Interviewer: The target is a NifU family protein from Actinomycetes: MSEHEAEINEVVGAMNELVARDGGKVSVLGYEEAAARLQLDYDTGRNAECETCLITPDTLRDFVKEGLRSRGVAVADVVVHPS

The starting binder is a nanobody, with both chains numbered sequentially: EVQLQASGGGLVQPGGSLRLSCAASGIDSPFDFMSWYRQAPGKQREVVATISILGTIHYQDSVEGRFTISRDMAKNTVYLQMNSLKPEDTAVYFCNAIDLKDGLRDYWGQGTQVTVSS

In silico complex, binder last:
């Protein structure tokens, strides 16, 4: 229902394909339209401080930001909350 | 057909250096991300370094300061310069490329063995 919902869902779907191999899951917590900030939950399938995970929270943030940019959506920030 | 060819592995003594290369073929445009991963015997595969199409770089903490990832956009090749090698760096190293322009397309090369032993 919010701005860019379709593009966000497509990129998060792609992230879920990627992280599922390690048991991970990405969920949208919300999109703050005024700040252009996307809030994500990332369950790595391990503890939130896993430095050896296939995809780290910082890497996920960069992947999502680029995936949105390539679809014409320039967000100010993507915040990944590890869980 | 997209192919990633990794090379440059070998046997070195502790403190030594190696340079890995991963050349991509069969692509029309640069990948959004290229990465090096490694897997030691009996361990899970882990990310070592990632470089984006915009030049943003991330390293695993244990290699930062010793390893340098770089990319030649014209050759569609990513490199990993590995200095001050330790026995703990012994692993098969894999390159990975990701394109996010239309869904998810990800590709893996075959591994190249790095062995650090006295």

How does it sit?

Designer: Binder F33, I98, L100 and L104 cover a helical patch around target M15, L18 and F63. Binder H58 hydrogen-bonds to target D62, binder D106 forms a salt bridge with target R21, and the framework meets a target loop. These structures and every binding outcome are computed predictions, not measurements.

Interviewer: What does D32E+F33G do?

Designer: Binder D32 sits against like-charged target E66, while binder F33 contacts target D62, F63 and E66. Predicted affinity increases greatly, and this mutant becomes the incumbent. Both new residues only graze the target, but the pose shifts: binder S52 hydrogen-bonds to target D62, and binder I53 meets target E66. Removing the ring may let CDR2 settle closer.

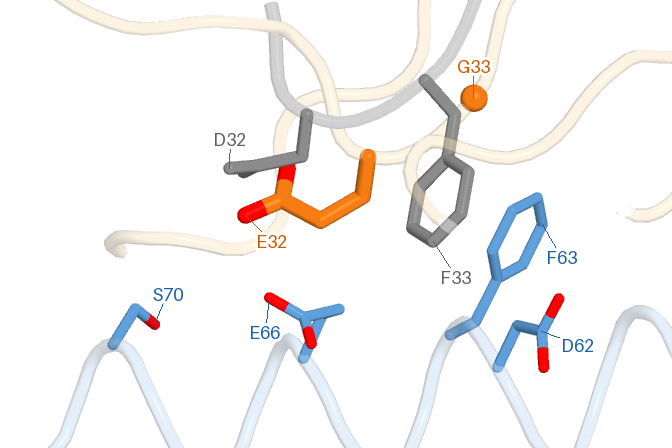
D32E+F33G near target D62, F63, E66 and S70, with old side chains gray, new ones orange and target residues blue. In every panel, a dashed line is a polar contact in that particular model; the text goes by what most predictions agree on, which may be fewer bonds.

Interviewer: And S52L+K101N?

Designer: The serine bonds to target D62; the lysine brushes target S70 and R71. The pair is predicted to weaken binding sharply. In a shifted pose, leucine touches target D62, F63 and E66, but cannot hydrogen-bond to the aspartate, a plausible cost.

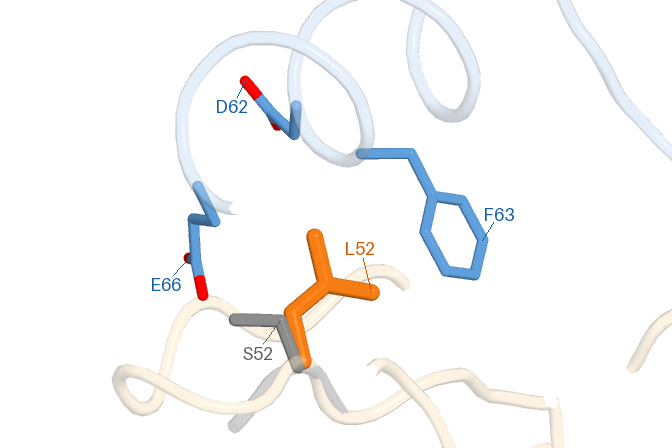
S52L beside target D62, F63 and E66, with the old binder laid onto the new pose.

Interviewer: What about T56P+D102E?

Designer: Binder T56 hydrogen-bonds to target R61 and D62, and binder D102 lies near like-charged target E10. This mutant is predicted to be strongly deleterious. Proline touches target D62 without those bonds, and glutamate only skims target R71. Binder S52 loses its bond too, suggesting a disrupted polar network.

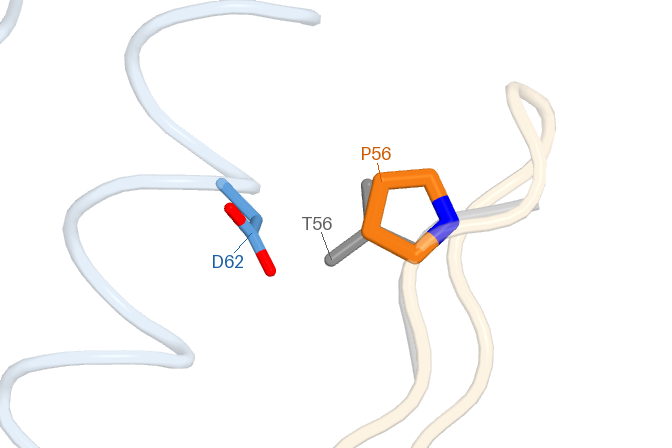
T56P beside target D62, with the old binder laid onto the new pose.

Interviewer: How does T50S+D106E fare?

Designer: The threonine hardly reaches target T59, and the aspartate pairs with target R21. Predicted affinity increases, so both mutations are carried forward. Their contacts stay much the same, while binder E46 gains contact with target T52 and binder I98 with target F63. The longer acid may hold the salt bridge while allowing better seating.

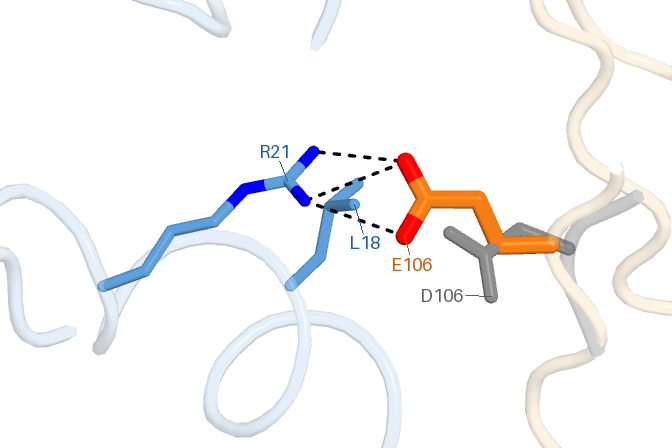
D106E beside target L18 and R21.

Interviewer: What happens with T56I+H58Y?

Designer: The threonine bonds to target R61 and D62; the histidine rests against target T56. Predicted affinity decreases steeply. Tyrosine keeps the histidine's contact, but isoleucine meets target D62 with no hydroxyl to offer, probably a poor trade on this charged surface.

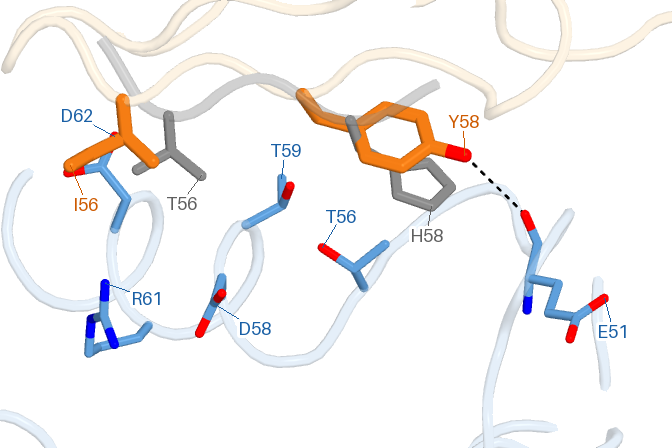
T56I+H58Y near target T56, D58, R61 and D62.

Interviewer: And T56A+L100G?

Designer: Besides that same threonine, this replaces a leucine lying against target M15 and F63, its backbone bonded to target R71. The mutations are predicted to weaken binding greatly. No reliable pose emerges, so blaming lost hydrogen bonds and hydrophobic contact is conjecture.

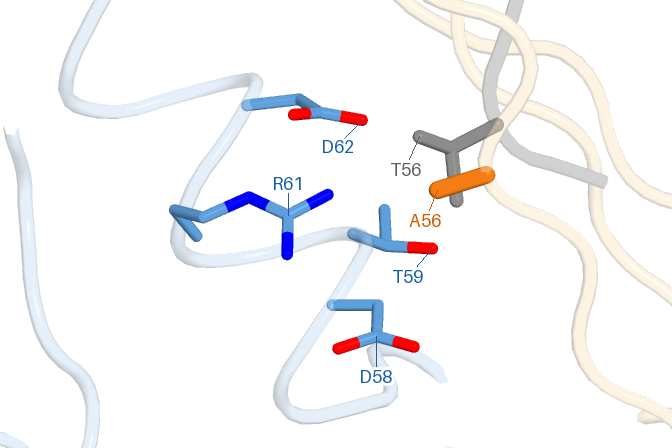
T56A with target D58, T59, R61 and D62.

Interviewer: What of L54G+E106D?

Designer: Binder L54 leans on target D62 and E66, and binder E106 pairs with target R21. A large decrease in affinity is predicted. Glycine's backbone bonds to target E66 and the salt bridge survives, but framework contacts with target T52 disappear. Either shortened residue could be responsible.

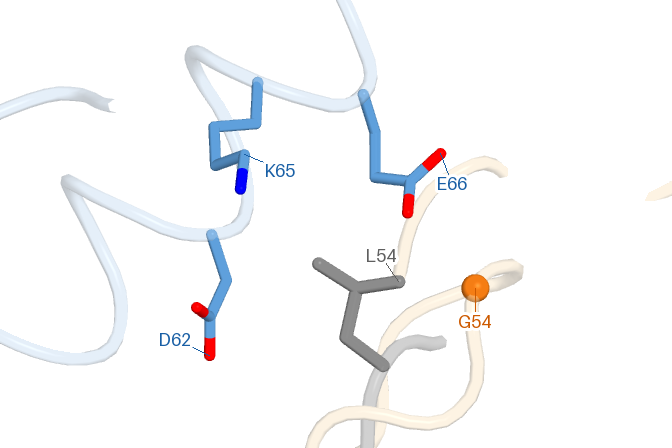
L54G beside target D62, K65 and E66.

Interviewer: How about S52T+L100Q?

Designer: The serine bonds to target D62, and the leucine covers target M15 and F63. This pair is predicted to be deleterious. Threonine preserves the bond, whereas glutamine swaps the leucine's contacts for a hydrogen bond to the backbone of target F63. That patch probably prefers a nonpolar partner.

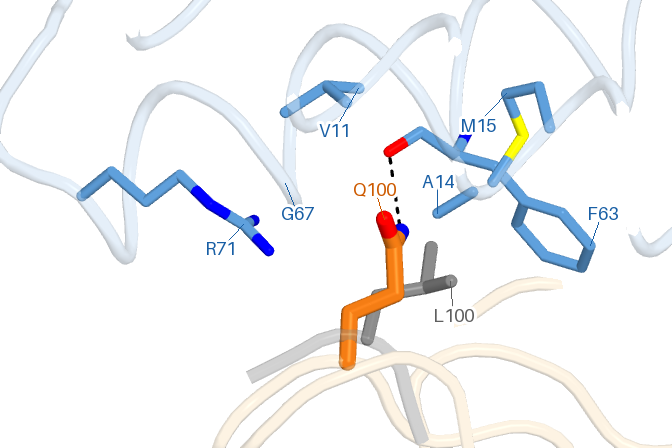
L100Q among target M15, F63, G67 and R71.

Interviewer: What does S35I+L54S do?

Designer: Binder S35 has no consistent contact, while binder L54 touches target D62 and E66. The mutant is predicted to strengthen binding and becomes the incumbent. Isoleucine reaches target F63, and the new serine hydrogen-bonds to target E66 and R69. Each seems chemically suited to its surroundings, though neither can take sole credit.

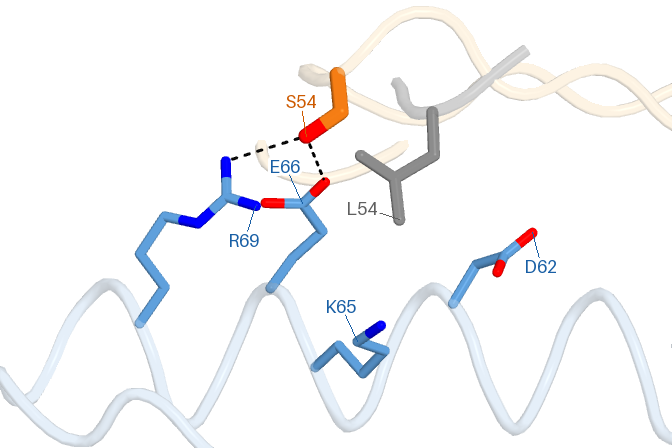
L54S beside target D62, K65, E66 and R69.

Interviewer: And E32D+E106Y?

Designer: Binder E32 lies along target E66; binder E106 holds the salt bridge to target R21. Predicted affinity decreases greatly. Tyrosine bonds to the backbone of target A14 and L18 but gives up the charge pair, and aspartate puts its charge near target E66. Both may hurt electrostatically.

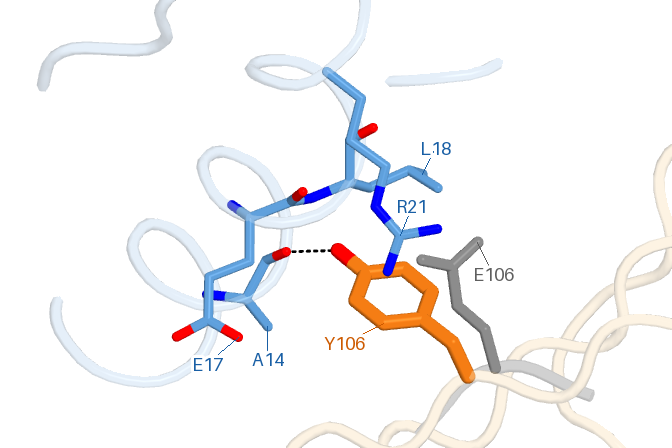
E106Y among target A14, E17, L18 and R21.

Interviewer: What about H58D+G103F?

Designer: In this incumbent, the histidine touches target D58 and T59 and bonds to target D62, while the glycine's backbone bonds to target E10. The combination is predicted to be highly deleterious. Aspartate bonds to target T56 and T59 instead, and phenylalanine meets target E10 without the backbone bond. Adding an acid to an acidic region probably contributes.

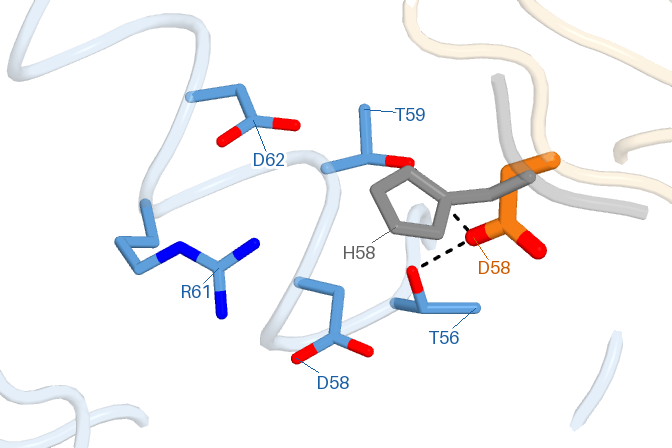
H58D near target T56, D58, T59 and D62.

Interviewer: How does H58F+D102Y compare?

Designer: The histidine again starts bonded to target D62, with the aspartate near target E10. Binding is predicted to weaken. Phenylalanine touches only target T56, and tyrosine scarcely reaches the target. Losing the histidine's bond may outweigh any relief from repulsion.

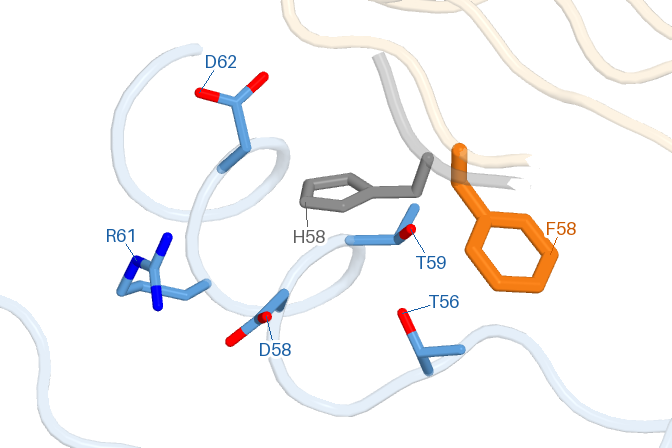
H58F near target T56, D58, T59 and D62.

Interviewer: What happens with E32D+I35S?

Designer: The glutamate contacts target E66, and the isoleucine target F63. Restoring both starting residues is predicted to weaken binding substantially. Serine makes no steady contact, and aspartate again sits near like-charged target E66. Glutamate's extra length may let its charge point away.

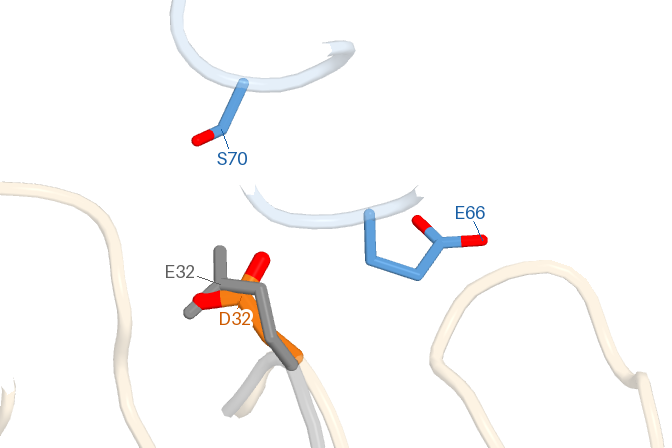
E32D beside target E66 and S70.

Interviewer: And I53F+L100Y?

Designer: The isoleucine touches target E66; the leucine nestles against target M15, F63 and G67. Predicted affinity decreases. Both rings retain those contacts, and tyrosine adds target A14 and a bond to the backbone of target F63. Binder S54 loses bonds to target E66 and R69, however, so the bulk may unsettle CDR2.

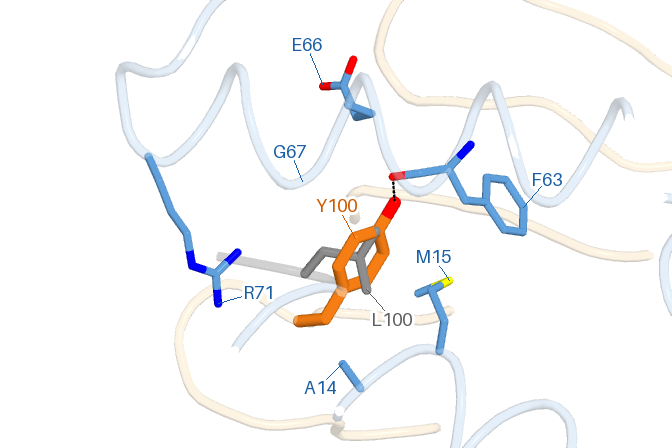
L100Y among target A14, M15, F63, G67 and R71.

Interviewer: What of S54L+D102N?

Designer: The serine bonds to target E66 and R69, and the aspartate neighbors target E10. This mutant is predicted to be deleterious. Leucine returns to target D62 and E66 without hydrogen bonds, while asparagine just brushes target R71. Removing the repulsion apparently cannot repay the serine's loss.

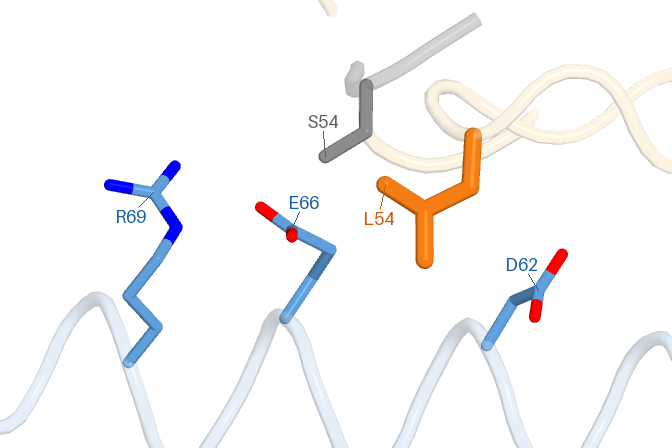
S54L beside target D62, E66 and R69.

Interviewer: How about G103Y+L104M?

Designer: The glycine's backbone bonds to target E10, and the leucine covers target A14, E17 and L18. The pair is predicted to weaken binding. Tyrosine adds hydrogen bonds to target G13, E17 and R71, but the bond to target E10 goes, and methionine misses target L18. Those losses may matter, though the contacts do not clearly explain the result.

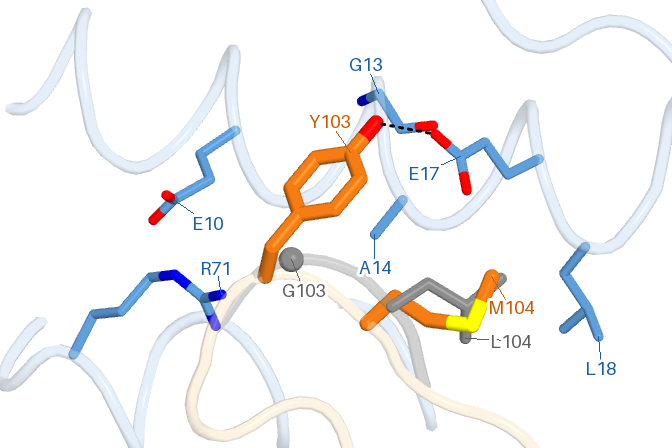
G103Y+L104M among target E10, G13, A14, E17, L18 and R71.

Interviewer: And S54R+G103R?

Designer: The serine bonds to target E66 and R69, the glycine to target E10. A decrease in affinity is predicted. Binder R54 lies against target E66 but also like-charged target R69, and binder R103 merely grazes target R71. Repulsion and lost hydrogen bonds are likely costs.

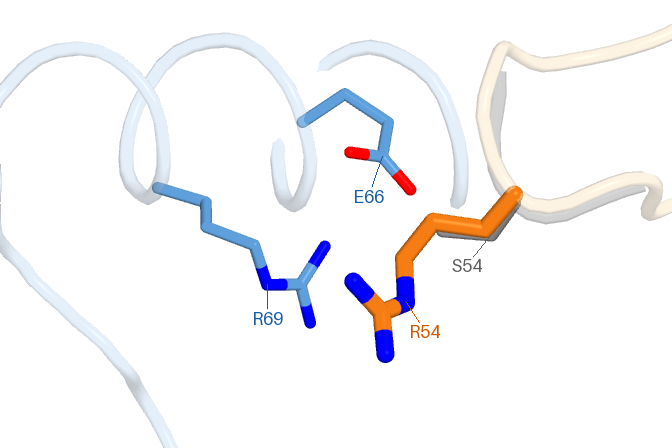
S54R beside target E66 and R69.

Interviewer: Which design is best overall?

Designer: The incumbent carrying D32E+F33G+S35I+T50S+L54S+D106E, which has a confidently modelled interface and is predicted to bind far more strongly than the start: EVQLQASGGGLVQPGGSLRLSCAASGIDSPFEGMIWYRQAPGKQREVVASISISGTIHYQDSVEGRFTISRDMAKNTVYLQMNSLKPEDTAVYFCNAIDLKDGLREYWGQGTQVTVSS

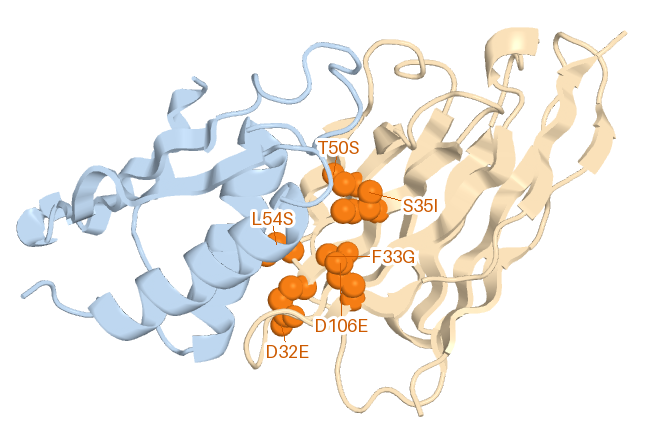
The final complex, with the target pale blue, the binder pale orange and side chains that differ from the start as orange spheres.

Interviewer: What does this target want from a binder?

Designer: Mutations come in pairs here, so individual preferences are inferred. The predictions favor aliphatic side chains on the hydrophobic patch: binder I35 on target F63, binder L100 on target M15 and F63, and binder L104 on target L18, with glycine at binder position 33.

Around that patch, they favor polar partners: binder S54 for target E66 and R69, binder H58 for target D62, binder S50 for target T59, and binder E106 for target R21. They also favor keeping the binder's small hydroxyl residues S52 and T56, glutamate at 32 and glycine at 103.

They disfavor nonpolar replacements for the CDR2 hydrogen bonders, bulky residues at binder positions 100 and 103, and like charges close to target E66 or R69. Extra contacts alone do not ensure higher predicted affinity.